# Antibody Fv variants against a bacterial 5-hydroxyisourate hydrolase

Target, 5-hydroxyisourate hydrolase: MGRLTTHILDTSHGGPAQSVDVRLFAIGDARELVASATTNEDGRTPRPLLDGELMVTGTYELEFDVGAYFRERGVQLAEPAFLGTVVIRFSVTGGENYHVPLLVSPWSYSTYRGS

Starting Fv: VH: QVQLVQSGAEVKKPGASVKVSCKASGYTFTSSSINWMRQAPGQGLEWMGWIRPYNGATTYADKFQGRVTFTLDTSISTAYMELSRLRSDDTAVYYCARRNFKIVSGYGGLAIWGQGTLVTVSS VL: DVVMTQSPLSLPVTLGQPASISCRSSQSLNYNNVLILLHWYLQKPGQSPQLLIYLASNRASGVPDRFSGSGSGTDFTLKISRVEAEDVGVYYCMQIYESPKTFGQGTKLEIK

A model of the two together, with the target as the first chain:
């Protein structure tokens, strides 16, 4: 029970964003890395970023390396890219499910709490 | 100071039940799970399961499924472990323990332990 | 269930000398690229267990730097660089990768 998941949709090409590096940080006295993954062909991490007992109530940040992703797909970007790494800060309550997807293009992104 | 204080030693006969209490202080009771372990005399530690005070969800190790019940009284920040149909091999020191309240140590181990409760089952 | 196997089960050590305890799991404890779900505890005589090392290699608060943990996957090691009298007790590894959470059998460290 209780899991943290993400999903990345490339809105500029209309499909999942494969091979995006994702990092999850726990925010307390310090900013500490607690998960790292690369998205699969469905634009998802192979397993939840946090699961079960690891879903500790607190504040977290997700980082998504979207600039590298778009460059690998051949999208012409400025240097530095307008969106290089997208950062999303959010809070969770332990024992609940959180799905935090990223909808992204080279020039915009959005997130929301999914189900 | 964060503490877990357990009820005192008990002597029981085979077939009876025992209920051990674990009173928490010094933190928000609903912020962390309470784990239950036991240790038979001269033996190692054995995890029995855990309960989340936030929503009351429980997980029991298969060995104890059907004999153990974890409950809460959040009004007094107390968790309970009840073990039924006691046998002589249930003689052990029973511990409650929690993961820490800080996010980094929350992925870590059980940082706060109660003092232990000896339960002796003898005819 | 994940089986945790410690060796040795008994470890007599001369004061001031190093000690090493092995813990092996029946499956990988690498949850993701960051979290390795293995902890070490010390239970001193007559006391409750105390957390020594969390997530394979991180010392818990107040633990002397002579204690170190290492390993990943299925093989883990706890080392004490110089054993002191206060280090006597039983050392346990514990996995939290899946339910039921399981401990190793324990390694009793004694001063010879």
């Amino acid at each position: 029970m209780g899991r943290l998941t993400t999903h990345i949709l490339d809105t500029s090409h209309g499909g999942p964003a494969q091979s995006v590096d994702v990092r999850l940080f726990a925010i307390g006295d310090a900013r500490e890395l607690v998960a790292s993954a690369t998205t699969n062909e469905d634009g998802r991490t192979p397993r939840p970023l946090l699961d079960g007992e690891l879903m500790v109530t607190g504040t977290y940040e997700l980082e998504f390396d979207v600039g590298a992703y778009f460059r690998e797909r051949g999208v012409q970007l400025a240097e530095p890219a307008f969106l290089g790494t997208v950062v999303i800060r959010f809070s969770v309550t332990g024992g609940e499910n959180y799905h935090v997807p990223l909808l992204v293009s080279p020039w915009s992104y959005s997130t929301y709490r999914g189900s | 100071q964060v503490q877990l204080v357990q009820s005192g030693a008990e002597v029981k006969k085979p077939g009876a039940s025992v209920k051990v209490s674990c009173k928490a202080s010094g933190y928000t009771f609903t912020s962390s799970s309470i784990n239950w372990m036991r240790q038979a005399p001269g033996q190692g530690l054995e995890w029995m399961g855990w309960i989340r005070p936030y929503n009351g969800a429980t997980t029991y190790a298969d060995k104890f499924q059907g004999r153990v019940t974890f409950t809460l009284d959040t009004s007094i920040s107390t968790a309970y472990m009840e073990l039924s149909r006691l046998r002589s091999d249930d003689t052990a020191v029973y511990y409650c323990a929690r993961r820490n309240f800080k996010i980094v140590s929350g992925y870590g181990g059980l940082a706060i332990w109660g003092q232990g409760t000896l339960v002796t089952v003898s005819s | 269930d994940v089986v945790m196997t410690q060796s040795p089960l008994s470890l007599p050590v001369t004061l001031g000398q190093p000690a090493s305890i092995s813990c092996r799991s029946s499956q990988s404890l690498n949850y993701n690229n960051v979290l390795i779900l293995l902890h070490w505890y010390l239970q001193k005589p007559g006391q409750s267990p105390q957390l020594l090392i969390y997530l394979a290699s991180n010392r818990a608060s107040g633990v002397p730097d002579r204690f170190s943990g290492s390993g990943s996957g299925t093989d883990f090691t706890l080392k004490i660089s110089r054993v002191e009298a206060e280090d006597v007790g039983v050392y346990y590894c514990m996995q939290i990768y899946e339910s039921p959470k399981t401990f190793g059998q324990g390694t009793k460290l004694e001063i010879k």

Binder residues carry H: (heavy) or L: (light), and target residues have no prefix. Numbering is sequential along each chain.

The site combines a strand, Leu33 to Ser36, with a loop bearing Leu50, Asp51, Glu53 and Leu54. CDR-L1 lies along the strand, H:Tyr107 covers Val34, Leu50 and Leu54, and Glu53 meets H:Trp50 and L:Lys101. All structures and outcomes come from comparing computed models, not from measurement.

## Phenylalanine in place of L:Leu35

In silico, this candidate's affinity declines relative to the running best, the starting design. Leucine rests against Val34, whereas phenylalanine yields no reliable pose. The rigid ring may be too bulky here.

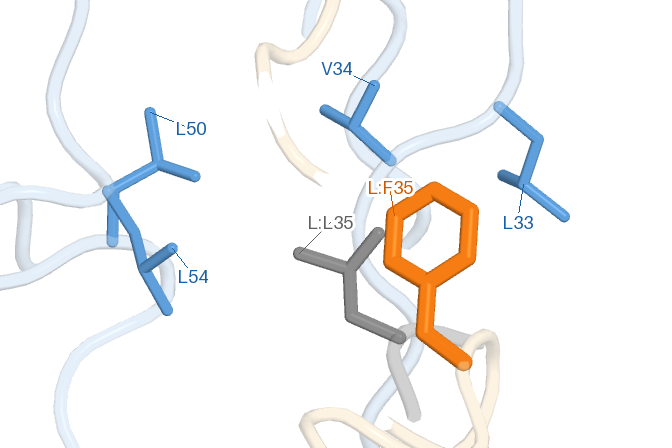
Phenylalanine (orange) in place of L:Leu35 (gray), with target residues Leu33, Val34, Leu50 and Leu54 (blue). These views use one predicted model apiece and draw its polar contacts as dashes; a bond that most other predictions lack is treated as absent in the text.

## Glutamate in place of L:Tyr31

Our model estimates that this mutation diminishes binding. Tyrosine lies against Leu54 and hydrogen-bonds to the Asp51 backbone. The new complex is uncertain, but glutamate plausibly sacrifices packing while bringing negative charge toward an acidic loop.

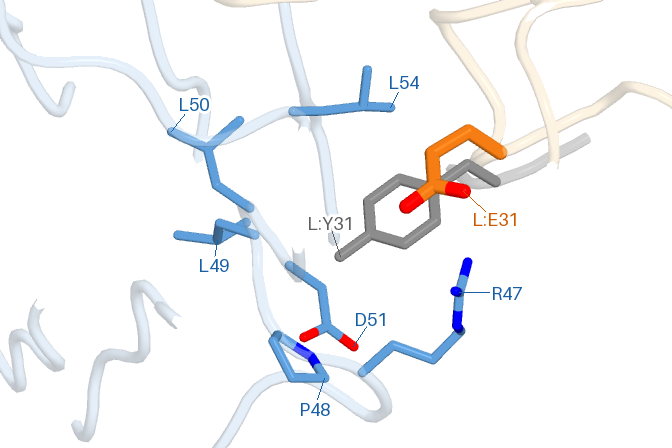
Glutamate in place of L:Tyr31, with Arg47, Asp51 and Leu54.

## Asparagine in place of H:Arg99

Per the model, asparagine probably leaves recognition intact, and the running best is unchanged. Arginine only grazes Val56, and asparagine makes no lasting contact, so little seems at stake in this pose. Elsewhere, L:Tyr31 trades its Asp51 backbone bond for packing against Arg47.

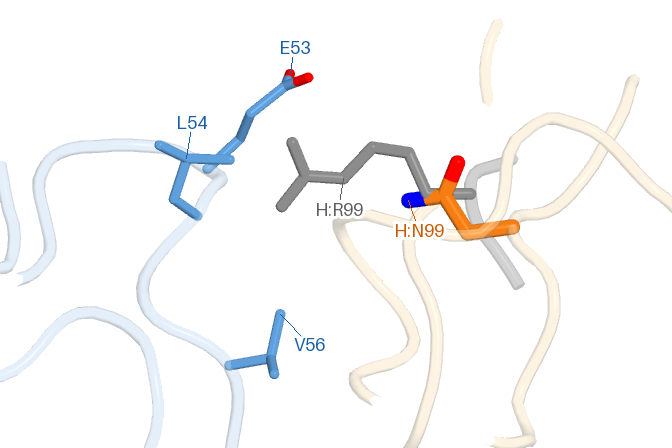
Asparagine in place of H:Arg99, with Glu53, Leu54 and Val56.

## Isoleucine in place of L:Tyr31

With isoleucine here, predicted binding gets worse. No dependable pose shows what replaces tyrosine's contacts with Asp51 and Leu54. Hydrophobicity alone appears insufficient, perhaps because a short, branched side chain lacks the ring's reach.

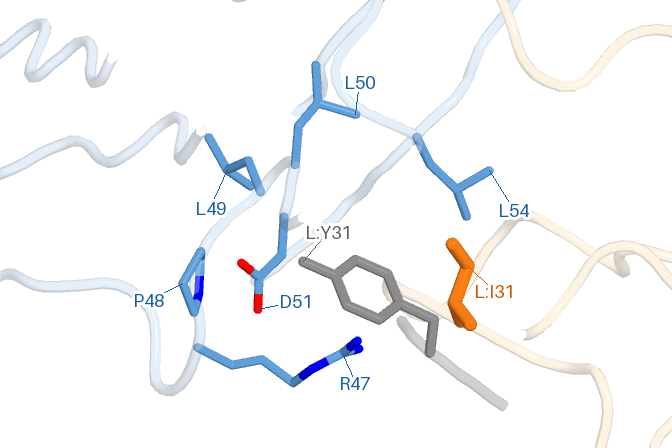
Isoleucine in place of L:Tyr31, with Leu50, Asp51 and Leu54.

## Threonine in place of L:Asn32

The binder receives threonine, and the computed outcome is a decline in binding. Asparagine hydrogen-bonds to the Val34 backbone and touches Ala35, while the candidate cannot be placed with confidence. Threonine's hydroxyl may not reach the backbone as the amide does.

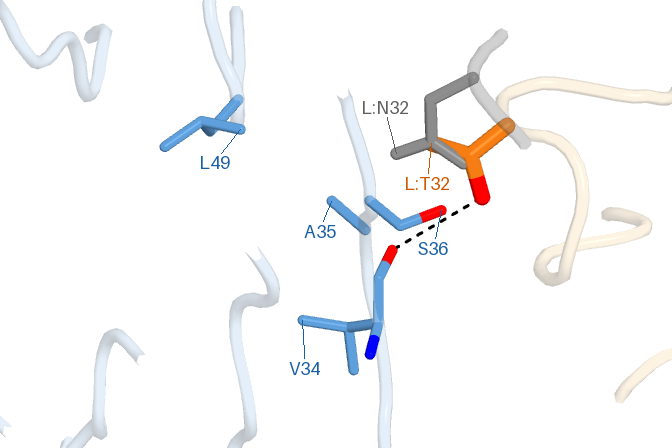
Threonine in place of L:Asn32, with Val34, Ala35 and Ser36.

## Asparagine in place of L:Tyr31

The predicted change in binding is a decrease. The pose is again unresolved, leaving the fate of the Asp51 and Leu54 contacts unknown. Since asparagine can also donate hydrogen bonds, the missing feature is probably the aromatic ring.

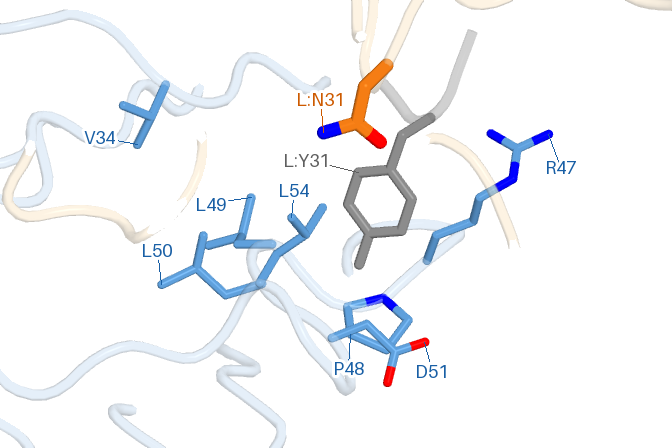
Asparagine in place of L:Tyr31, with Val34, Asp51 and Leu54.

## Glutamate in place of L:Ile96

In silico, affinity improves greatly, and this candidate becomes the running best. Isoleucine has no stable target contact. Glutamate sits near Glu53, a pairing of like charges that does not itself explain the gain. However, H:Ser33 and H:Asn35 now hydrogen-bond to Glu53, with H:Ser33 also packing against it. The mutation may act indirectly, settling Glu53 against the heavy chain.

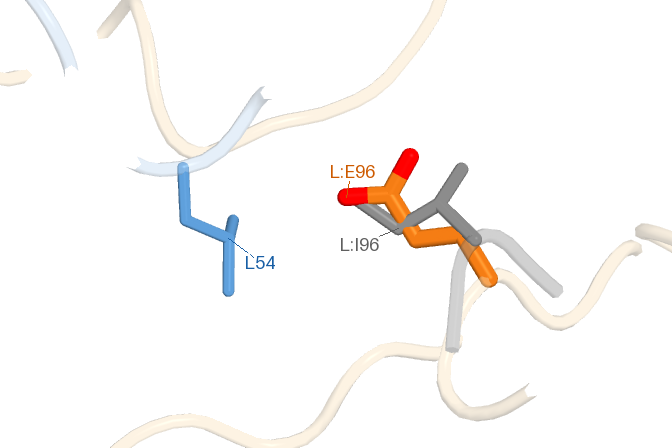
Glutamate in place of L:Ile96, with Leu54.

## Arginine in place of L:Lys101

Our model estimates that arginine sharply diminishes binding. Lysine forms a salt bridge with Glu53, which arginine only brushes despite having the same charge. Its broader guanidinium group may fit poorly among the residues surrounding Glu53.

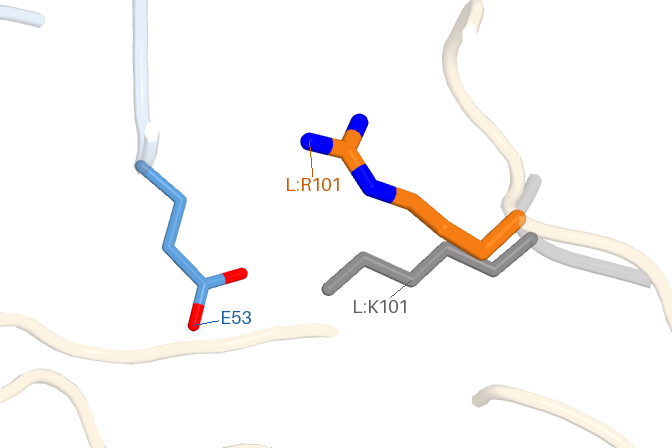
Arginine in place of L:Lys101, with Glu53.

## Methionine in place of H:Tyr107

Per the model, methionine probably enhances recognition, and it is carried forward. It retains tyrosine's contacts with Val34, Leu50 and Leu54, and exchanges a hydrogen bond to Tyr60 for packing. H:Ile103 gains contact with Val56, while L:Val34 leaves Ser36. A flexible, nonpolar side chain may conform better to this hydrophobic patch.

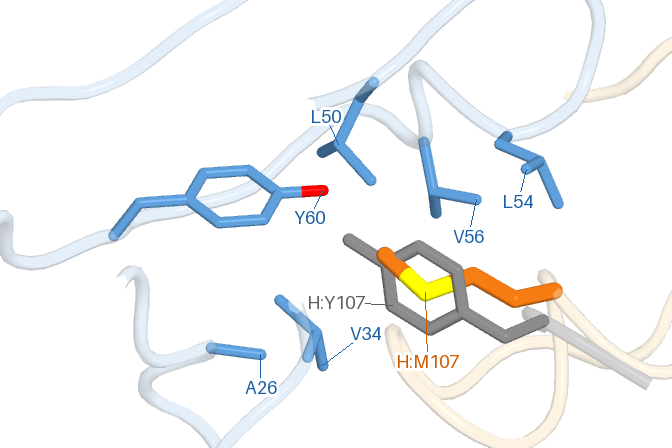
Methionine in place of H:Tyr107, with Val34, Leu50, Leu54 and Tyr60.

## Tryptophan in place of H:Arg99

With tryptophan here, modelled binding gets much worse. In the running best, arginine now lies against Glu53 and forms a salt bridge with it. Tryptophan touches Glu53, Leu54 and Val56 but offers no charge. Despite some new packing elsewhere, H:Lys102 loses its salt bridge to Asp29, H:Ile103 leaves Gly58, and H:Met107 leaves Leu50. Because asparagine is tolerated in the starting design, bulk that displaces CDR-H3 may matter alongside the lost charge.

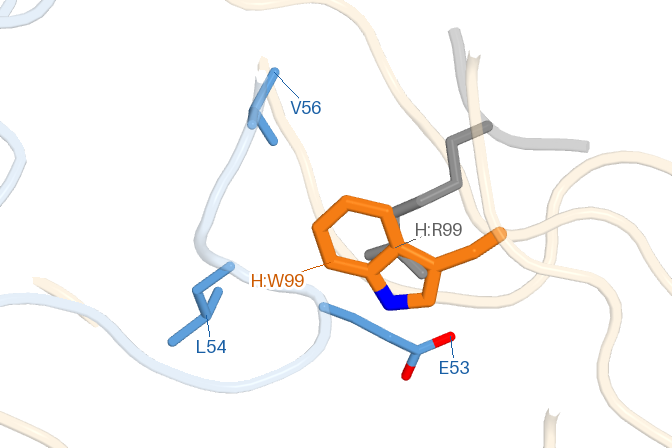
Tryptophan in place of H:Arg99, with Glu53, Leu54 and Val56.

## Arginine in place of H:Met107

Arginine is introduced, and the predicted outcome is a steep decline in binding. It keeps methionine's contacts with Val34, Leu54 and Tyr60, swaps Leu50 for Val56, and hydrogen-bonds to Tyr60 and the Leu54 backbone. H:Ile103 loses Val56. The added bonds probably cannot repay the cost of burying a charge among nonpolar residues.

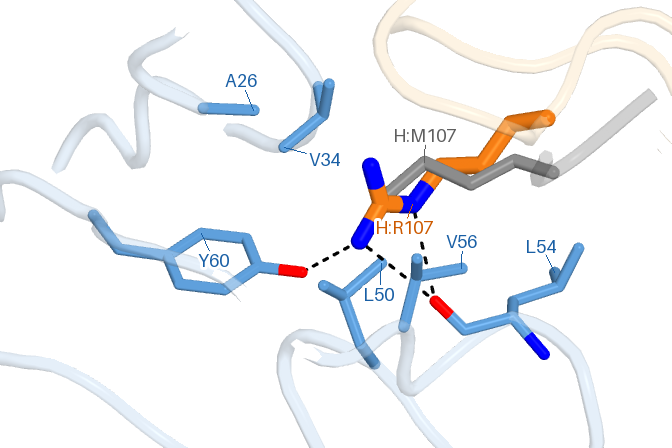
Arginine in place of H:Met107, with Val34, Leu50, Leu54, Val56 and Tyr60.

## Tyrosine in place of H:Asn35

The computed change in binding is a large decrease. Asparagine hydrogen-bonds to Glu53, whereas tyrosine finds no consistent partner on the target. H:Ser33 also releases Glu53, and H:Arg52 loses its bond to the Gly52 backbone. New contacts from H:Lys102 and L:Tyr31 do not compensate. The ring likely disrupts the polar pocket around Glu53.

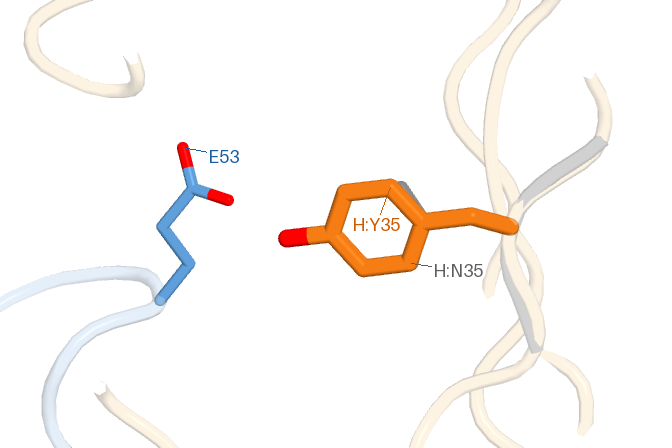
Tyrosine in place of H:Asn35, with Glu53 and the old binder overlaid on the new pose.

## Leucine in place of L:Asn30

In silico, affinity improves, and leucine joins the running best. Neither side chain steadily touches the target, so direct contacts offer no explanation. Nearby, L:Tyr31 and L:Asn32 give up bonds to the backbones of Asp51 and Val34, respectively, and both bond to that of Pro48. L:Val34 regains Ser36. These shifts suggest a favorable reseating of CDR-L1.

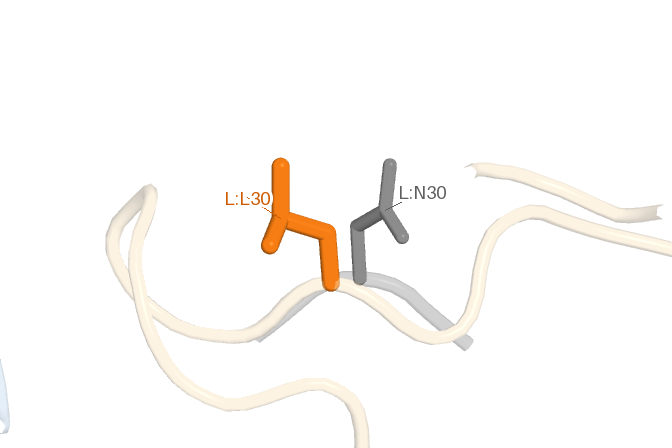
Leucine in place of L:Asn30, with no target residue near enough to draw.

## Asparagine in place of H:Tyr54

Our model estimates that binding is essentially unchanged, and tyrosine stays. Tyrosine rests on Thr93 and Glu96 and hydrogen-bonds to the latter, while asparagine bonds to the Gly94 backbone. The two ways of engaging this loop appear roughly equivalent.

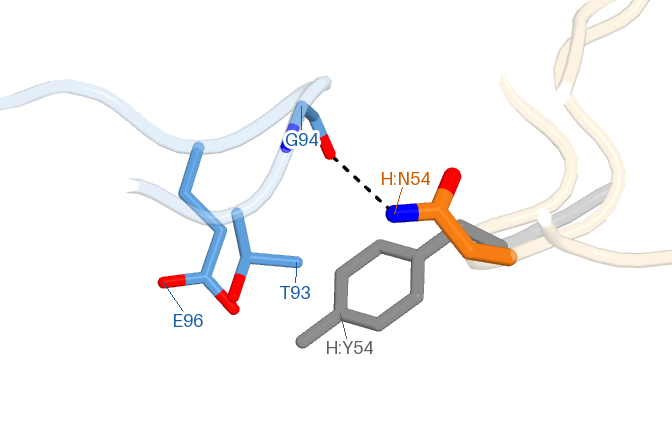
Asparagine in place of H:Tyr54, with Thr93, Gly94 and Glu96.

## Lysine in place of L:Tyr31

Per the model, lysine probably impairs recognition. A salt bridge with Asp51 replaces tyrosine's packing against Arg47 and Leu54 and its bond to the Pro48 backbone. L:Asn32 also loses Pro48, H:Met107 loses Leu54, and H:Ile103 loses Val56. The ring seems to support neighboring contacts in a way the ion pair cannot.

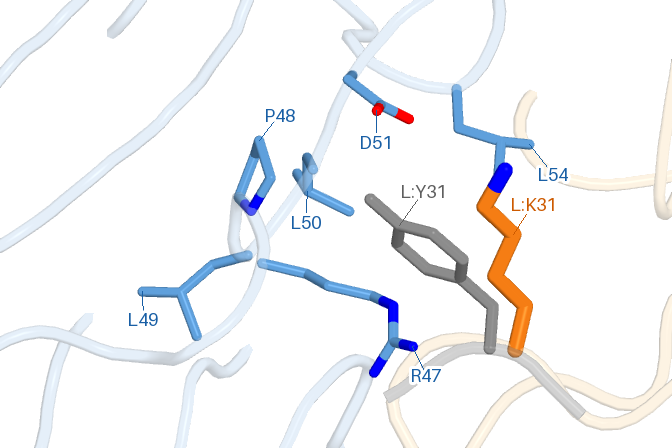
Lysine in place of L:Tyr31, with Arg47, Pro48, Asp51 and Leu54.

## Aspartate in place of L:Glu96

With aspartate here, predicted binding stays about level, and glutamate is retained. Both acids sit near Glu53. The salt bridge from L:Lys101 disappears without evident cost, suggesting that the penalty for arginine in place of L:Lys101 involves more than losing that bridge.

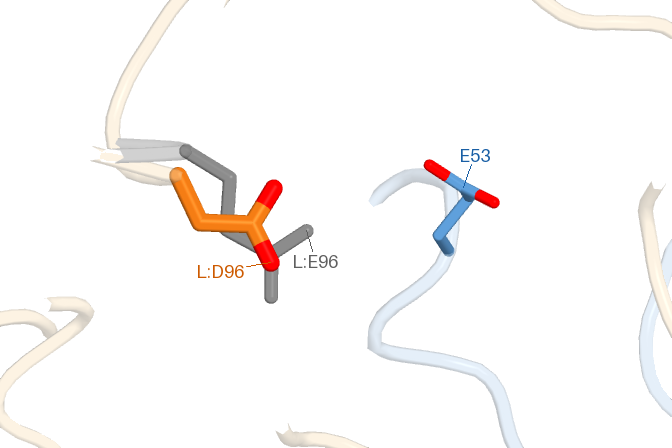
Aspartate in place of L:Glu96, with Glu53.

## The overall best design

The best design combines leucine in place of L:Asn30, glutamate in place of L:Ile96 and methionine in place of H:Tyr107. Its interface is modelled with confidence, and its predicted binding far exceeds that of the start.

Its sequence: VH: QVQLVQSGAEVKKPGASVKVSCKASGYTFTSSSINWMRQAPGQGLEWMGWIRPYNGATTYADKFQGRVTFTLDTSISTAYMELSRLRSDDTAVYYCARRNFKIVSGMGGLAIWGQGTLVTVSS VL: DVVMTQSPLSLPVTLGQPASISCRSSQSLLYNNVLILLHWYLQKPGQSPQLLIYLASNRASGVPDRFSGSGSGTDFTLKISRVEAEDVGVYYCMQEYESPKTFGQGTKLEIK

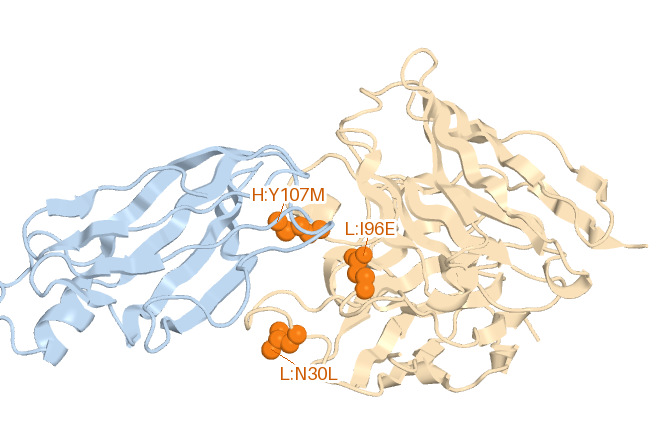
The whole complex, with the target pale blue, the binder pale orange, and L:Leu30, L:Glu96 and H:Met107 as orange spheres.

## What this target wants from a binder

The predictions favor a closely fitted pocket for Glu53, with small hydrogen-bond donors at H:Ser33 and H:Asn35, an aromatic wall at H:Trp50, and positive charges at H:Arg99 and L:Lys101. An acid at L:96 is preferred over isoleucine, with glutamate and aspartate about equal.

On the patch formed by Val34, Leu50, Leu54 and Tyr60, they favor flexible, nonpolar methionine at H:107. In CDR-L1, they favor tyrosine at L:31, a backbone-bonding amide at L:32, and leucine at L:30 and L:35. Position H:54 accepts either tyrosine or asparagine.

The changes most strongly disfavored are large aromatics at H:35 or H:99 and arginine at H:107 or L:101. Replacing L:Tyr31 with a charged, small polar or branched residue also lowers predicted binding, as does threonine at L:32 or phenylalanine at L:35.